# A minibinder against 6-carboxy-5,6,7,8-tetrahydropterin synthase

This site sets greasy side chains among charged and polar ones, so a binder must cover hydrocarbon without burying polar groups unpaired. The target is 6-carboxy-5,6,7,8-tetrahydropterin synthase from the Terrabacteria group, possibly a single domain of it. All structures and effects on binding here are computed, not measured.

Target sequence: MRYHQYKFKFYVNASHAIYINGNLGERHSHTWEITINTLKIQNNFVQFDRLEQQIEEYFSKYQENYINEIPPFHHVNPTLENCCEYFKQELAELLRKEGWLLLMIEMSETPTRAYVINLLDEMGDNHNKDMEAIADAILDKLVER

Starting binder, 63 residues: GTLTFTLLRALRERMYDDTLEQLQNFMAFLGIEVIVNVTDEEGDTEAQLEDFKSAIRRAVRNR

In silico complex, binder last:
């Protein structure tokens, strides 16, 4: 069964240090490439530039900064995986407020390797309330009132 | 799953094409194909609209 989705790509230039065996490693810099797959779930008059600007604004607090000093990474080891998990949670909420559903997030530090979180497998019974709300929102706009 | 509707033309013409497509796309994402056919019979469009909405809501809940 086919459905249509949109892909967006962002770059975050920042530095971090990670703990290995309880010891903090050396601070180093990355250009993280972050790719998201999304589903448009509201038939609003949509400006892609507005959505892109909001996501860029969310990432702006990390740009040219030391991740370890930014909550939650002052307490959470800012590994690729942990950063991706946190960005997943924050972007999913931001996207939902703007009428978009996050389907997948991919984060990489190098051109050849990425960590991928597929949210499609999380759309079971524990998300039915959210899915019902989305369906209701579309149905409310289906016919002219 | 698959949901098939035969809508009164008067109801179908009140629907925004883009919003119906968005609904079908969302339902397909949930694994539910929604097929809409049209009939020229006369009938109660408001009753059919409510039946349509209820069927969609039930399908989402029970998937």
């Amino acid at each position: 069964m086919r459905y249509h989705q949109y892909k967006f790509k962002f770059y975050v230039n920042a530095s971090h240090a990670i703990y290995i065996n309880g010891n903090l490693g050396e601070r180093h810099s990355h250009t993280w490439e972050i790719t998201i797959n999304t589903l448009k779930i509201q038939n609003n008059f949509v400006q892609f530039d507005r959505l892109e600007q909001q996501i860029e604004e969310y990432f702006s607090k990390y740009q040219e900064n030391y991740i370890n000093e930014i909550p939650p990474f002052h307490h959470v080891n800012p590994t690729l995986e942990n950063c991706c998990e946190y960005f997943k949670q924050e972007l999913a909420e931001l996207l939902r407020k703007e009428g978009w559903l996050l389907l997948m997030i991919e984060m990489s530090e190098t051109p050849t390797r990425a960590y991928v979180i597929n949210l499609l497998d999380e759309m079971g019974d524990n998300h039915n309330k959210d899915m019902e709300a989305i369906a209701d929102a579309i149905l409310d706009k289906l016919v002219e009132r | 799953g698959t949901l098939t509707f035969t809508l009164l033309r008067a109801l179908r013409e009140r629907m925004y094409d883009d919003t119906l497509e968005q609904l079908q796309n969302f339902m397909a994402f949930l694994g539910i194909e929604v097929i809409v056919n049209v009939t020229d019979e006369e009938g109660d469009t408001e009753a059919q609209l409510e039946d349509f909405k209820s069927a969609i809501r039930r399908a989402v809940r029970n998937r």

Each design is built on and compared with the template, the best binder so far. Residues belong to the binder unless assigned to the target.

## Design 1

Applied to the starting binder, tyrosine in place of Gly1, tryptophan in place of Met15, methionine in place of Ala28 and phenylalanine in place of Lys53 are predicted to be strongly detrimental to binding. Loop residue Trp15 adds target Val143 to its contact with target Leu142, but Leu20 loses Leu142 and position 28 loses target Met1. Phe53 keeps target Leu139, and Tyr1 finds no steady partner. The added bulk may disturb the fit.

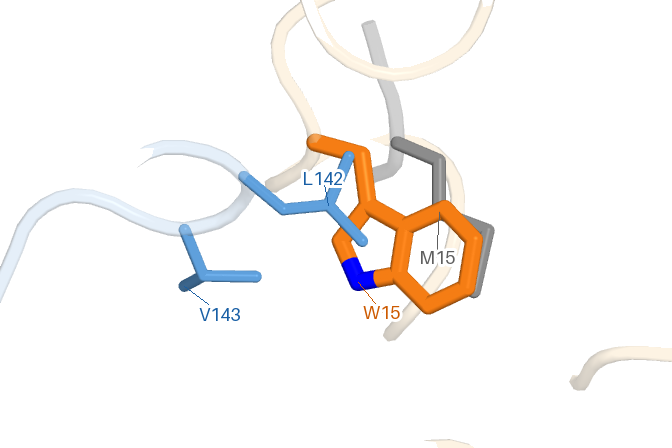
Tryptophan in place of Met15 near target Leu142 and Val143, with the old side chain gray, the new one orange and target residues blue. Only one of the repeated predictions is pictured each time, with dashes for its possible hydrogen bonds; the text goes by what most predictions agree on, which may be fewer bonds.

## Design 2

The predicted effect of isoleucine in place of both Leu23 and Phe29, with methionine in place of Ile56, is negative. Phe29, in helix 2, covers target Tyr3, Leu39, Leu103 and Leu120. The smaller Ile29 misses Leu103, suggesting that this broad hydrophobic patch suits a ring. Ile23 gains target Ala135 and Met56 keeps target Leu139, though Arg57 loses Leu139.

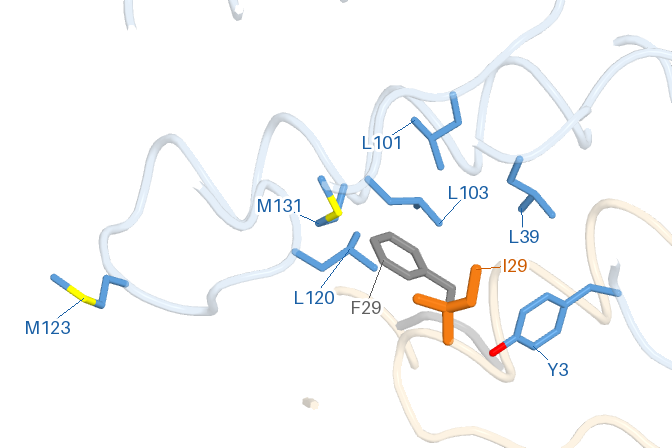
Isoleucine in place of Phe29, with target Tyr3, Leu39, Leu103 and Leu120.

## Design 3

With serine in place of Tyr16 and phenylalanine in place of Leu23, predicted binding weakens sharply. No reliable bound arrangement emerges, so new contacts cannot be read. In the template, Tyr16 packs against target Val143 and Glu144 and shares a backbone hydrogen bond with target Leu142, while Leu23 meets target Ile138 and Leu139.

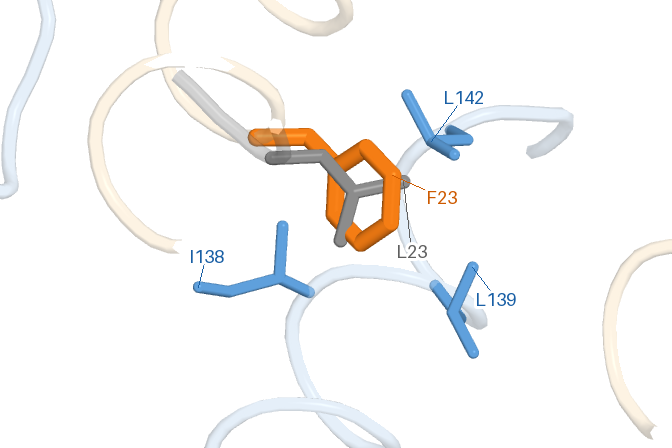
Phenylalanine in place of Leu23, with target Ile138, Leu139 and Leu142.

## Design 4

Lysine in place of Glu33 and proline in place of Arg61 are modeled here, and they appear to impair binding. Position 33 loses target Met1. Pro61 gives up target Glu132 and only grazes target Asn128, whose hydrogen bond with Arg63 disappears. Proline lacks a backbone NH and may unsettle the end of helix 3.

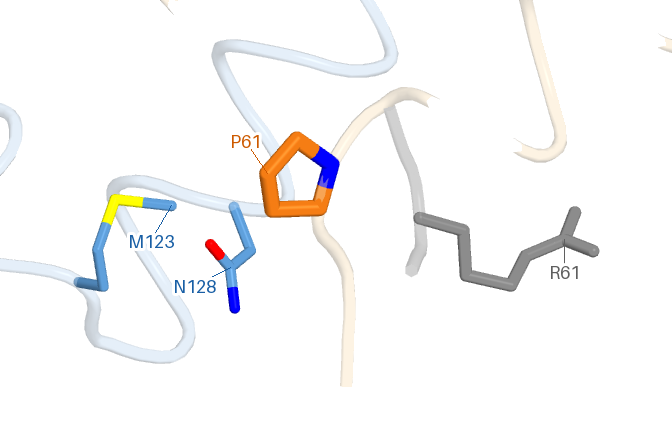
Proline in place of Arg61 near target Met123 and Asn128, with the old binder laid onto the new pose.

## Design 5

With serine in place of Met15, tryptophan in place of Phe29, phenylalanine in place of Leu30 and valine in place of Ile32, the binder is expected to prove inferior. It shifts on the target. Trp29 keeps target Leu103 and Leu120 but leaves Tyr3 and Leu39, while Phe30 gains Leu120. Ser15 still touches target Leu142, and Val32 has no steady contact. The larger neighboring rings may push helix 2 out of position.

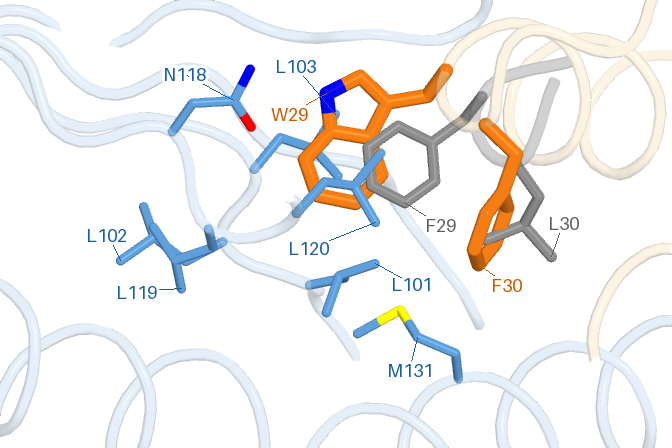
Tryptophan in place of Phe29 and phenylalanine in place of Leu30, with target Leu103, Leu120 and Met131.

## Design 6

For tyrosine in place of Asp18 and methionine in place of both Phe29 and Ile56, the affinity prediction is a steep decline from the template. The binder cannot be placed with confidence. Asp18 had no steady contact, whereas Phe29 and Ile56 lay on hydrophobic target surface that flexible methionines may fill less well.

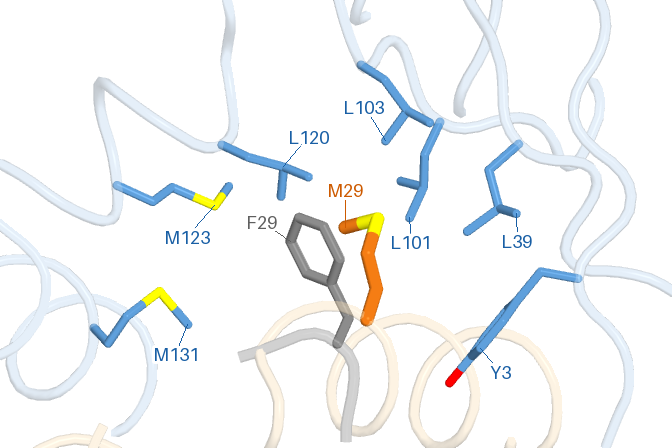
Methionine in place of Phe29, with target Tyr3, Leu39, Leu103 and Leu120.

## Design 7

Applied together, glycine in place of Arg14, serine in place of Tyr16, proline in place of Gln22 and glutamate in place of Ala47 are predicted to be beneficial for binding. This becomes the template.

Pro22, early in helix 2, keeps target Ile41 and adds Gln42. Ser16 gives up tyrosine's contacts, but Thr19 now hydrogen-bonds to the backbone of target Leu142. Leu23 gains Leu142 as Leu20 loses it, and Phe26 gains target Leu39. Gly14 only brushes the target, and Glu47 has no steady contact. Helix 2 seems to settle differently, though no single replacement can be credited.

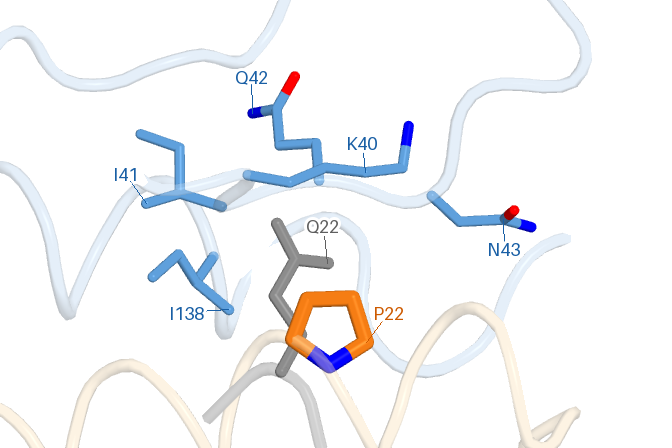
Proline in place of Gln22, with target Ile41, Gln42 and Asn43.

## Design 8

The computed effect of tryptophan in place of Ala28, histidine in place of Arg57 and methionine in place of Val60 is strongly negative. The docking is too uncertain to interpret. Histidine, shorter and mostly uncharged, is unlikely to preserve Arg57's salt bridge with target Asp136. The other replacements add bulk where small side chains met target Met1, Met131 and Glu132.

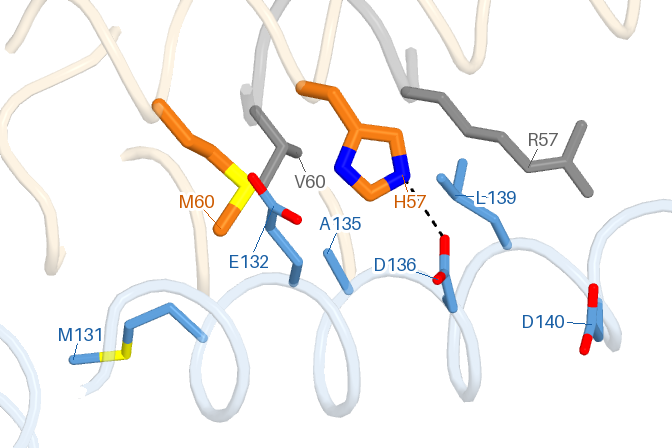
Methionine in place of Val60 and histidine in place of Arg57, with target Met131, Glu132, Asp136 and Leu139.

## Design 9

With leucine in place of Phe26 and proline in place of Arg57, modeled binding weakens greatly. No dependable complex results. Phe26 spans target Leu39, Met131, Ile134, Ala135 and Ile138, a hollow that leucine may underfill. Proline removes the charge facing target Asp136 and could kink helix 3.

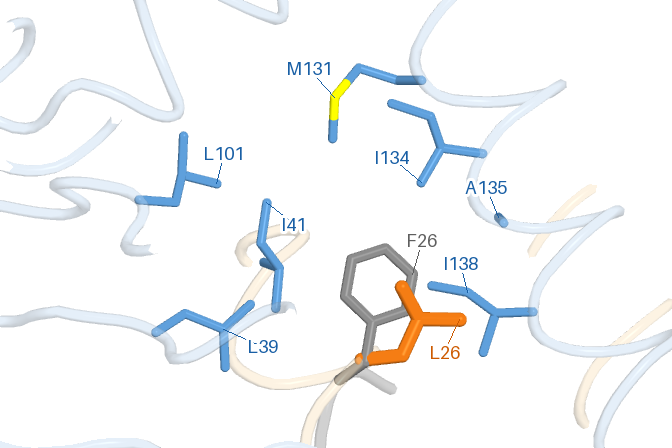
Leucine in place of Phe26, with target Leu39, Met131, Ile134, Ala135 and Ile138.

## Design 10

This model has phenylalanine in place of both Thr19 and Leu23, and alanine in place of Glu41, which together appear to enhance binding. All are carried into the template.

Phe19 loses threonine's hydrogen bond but spreads across target Gln42, Asn43, Lys141 and Leu142. Phe23 keeps target Ile138, Leu139 and Leu142, while Ala41 stays clear of the interface. Backbone hydrogen bonds form from Ser16 to target Leu142 and from Asp18 to target Asn44, although Pro22, Val60 and Arg61 shed some packing. Ser16 and Phe23 fared poorly together in design 3, so their value apparently depends on their neighbors.

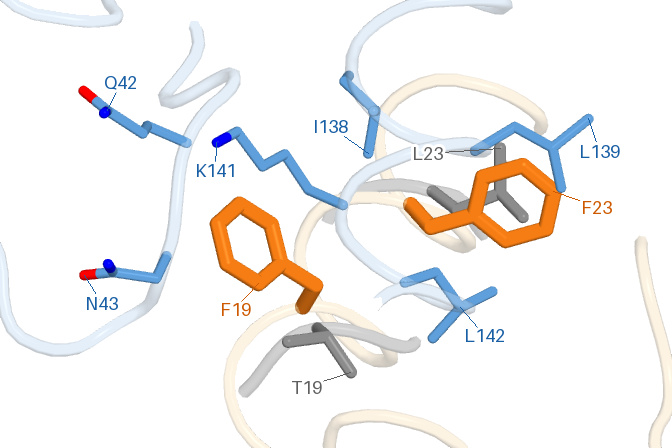
Phenylalanine in place of Thr19 and Leu23, with target Gln42, Asn43, Ile138, Leu139, Lys141 and Leu142.

## Design 11

With tyrosine in place of Met15 and tryptophan in place of Phe29, the binder is predicted to be far inferior. Its placement is unresolved. Phe29 already reaches target Tyr3, Leu39, Leu101, Leu103 and Leu120, perhaps leaving no room for a larger ring. Tyr15 could also crowd target Leu142.

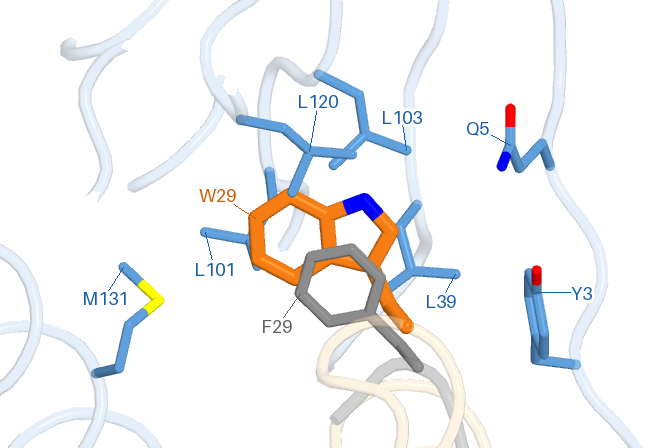
Tryptophan in place of Phe29, with target Tyr3, Leu39, Leu101, Leu103 and Leu120.

## Design 12

For lysine in place of Glu21, leucine in place of Ala28 and alanine in place of Arg57, computed affinity falls far below the template's. Ala57 forfeits salt bridges with target Asp136 and Asp140, and packing on Leu139. Hydrogen bonds to target His4 vanish at positions 21 and 25, as does Asp18's bond to target Asn44. Leu28 adds target Arg2, but these polar losses plausibly matter more.

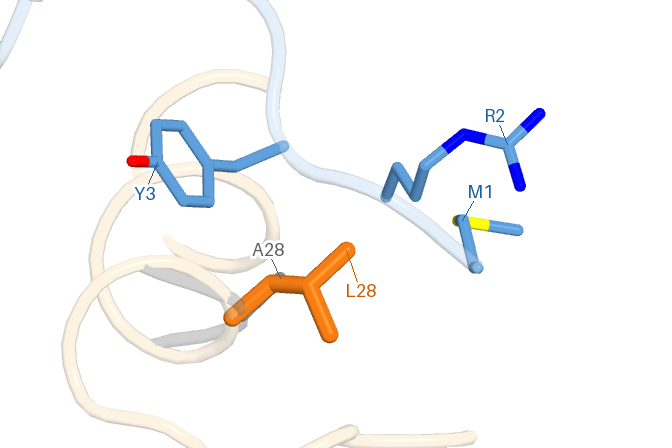
Leucine in place of Ala28, with target Met1, Arg2 and Tyr3.

## Design 13

Applied to this template, glutamate in place of Asp18 and alanine in place of Glu21 are predicted to be detrimental to binding. Glu18 loses the backbone bond with target Asn44 and the packing on Phe45. Ala21 cannot hydrogen-bond to target His4, and Asn25 also loses a bond to it. The polar edge of helix 2 appears to loosen.

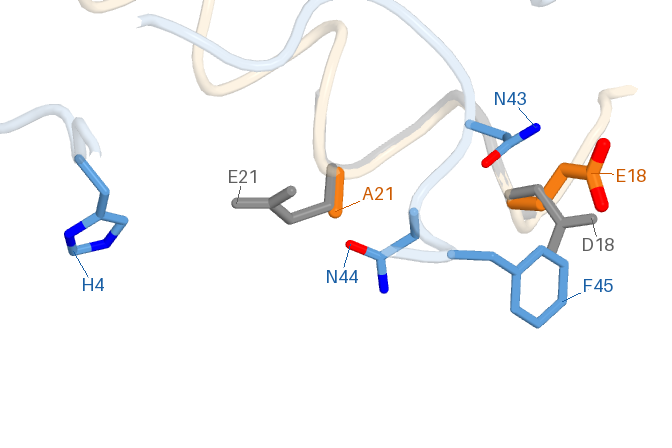
Glutamate in place of Asp18 and alanine in place of Glu21, with target His4, Asn43, Asn44 and Phe45.

## Design 14

The expected effect of aspartate in place of Glu21, leucine in place of Phe23 and glutamate in place of Phe26 is strongly negative. No convincing binding geometry is found. Glu26 would bring a charge into the target's hydrophobic hollow, a likely cause. Asp21 may also fall short of target His4, and Leu23 offers less surface to target Leu142.

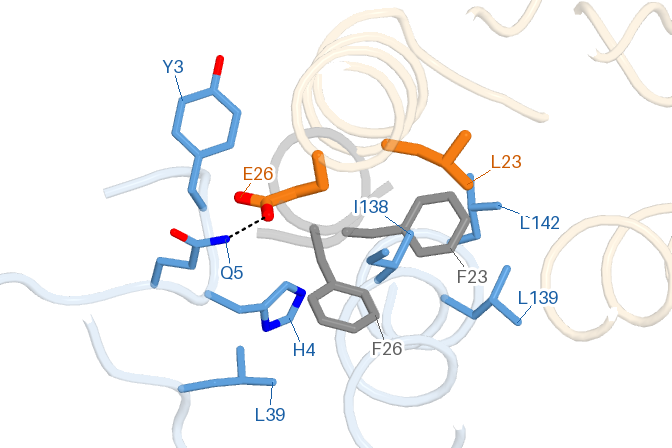
Glutamate in place of Phe26 and leucine in place of Phe23, with target Leu39, Ile138, Leu139 and Leu142.

## Design 15

With alanine in place of Asp18 and methionine in place of Leu20, predicted binding improves. Both join the template. Ala18 retains the backbone bond with target Asn44 and the packing on Phe45, and Met20 meets target Leu142 as leucine did. These unchanged contacts do not explain the gain. Alanine may steady the helix or spare the cost of desolvating a charge.

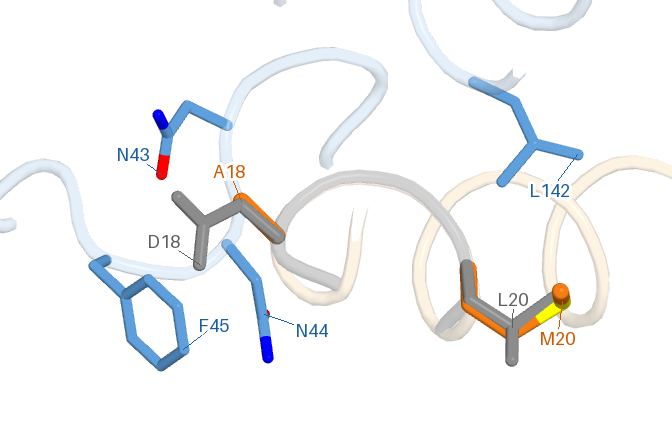
Alanine in place of Asp18 and methionine in place of Leu20, with target Asn44, Phe45 and Leu142.

## Design 16

Modeled here are aspartate in place of Ala18, threonine in place of Phe19, leucine in place of Met20 and glutamine in place of Pro22, which appear to impair binding severely. The model settles on no trustworthy complex. These reversions remove Phe19's broad packing and the proline beside target Asn44. As in design 3, Ser16 and Phe23 are left among their original helix 2 neighbors, which suggests they need support from this stretch.

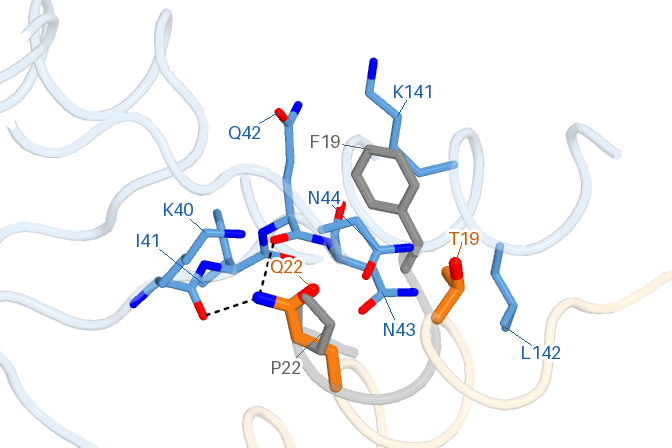
Glutamine in place of Pro22 and threonine in place of Phe19, with target Gln42, Asn43, Asn44, Lys141 and Leu142.

## What the target wants

Design 15 is the best overall, with a confidently modeled interface and far better predicted binding than the start. It carries the replacements from designs 7, 10 and 15.

Final binder: GTLTFTLLRALREGMSDAFMEPFQNFMAFLGIEVIVNVTDAEGDTEEQLEDFKSAIRRAVRNR

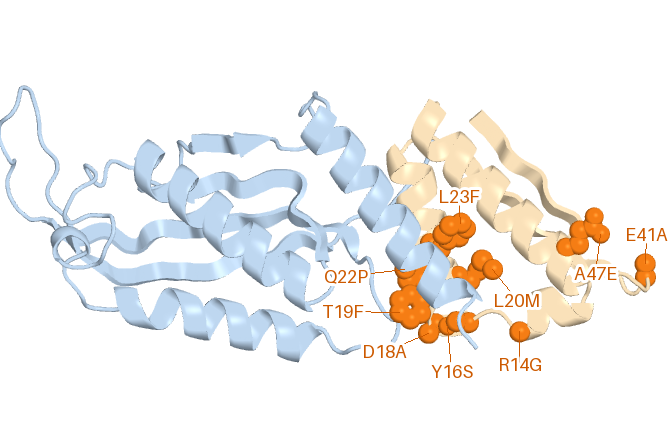
The whole final complex, with the target pale blue, the binder pale orange and side chains that differ from the start as orange spheres.

Replacements always came in groups, so single-position preferences are inferences. The predictions favor an aromatic face on helix 2. Phe26 fills the hollow around target Met131, Ile134 and Ile138, Phe29 covers the patch around target Leu39 and Leu103, and Phe19 and Phe23 flank target Leu142, alongside Met15 and Met20. On helix 3, Phe52 and Ile56 pack against target Leu139.

Around this core, the predictions favor a long cation, Arg57, opposite target Asp136 and Asp140, and hydrogen-bonding Glu21 and Asn25 beside target His4. Small Ser16 and Ala18 make backbone bonds to target Leu142 and Asn44, with Pro22 nearby.

The predictions disfavor designs that replace Phe26, Phe29, Glu21 or Arg57, enlarge Ala28, put an aromatic ring at position 15, or place proline late in helix 3.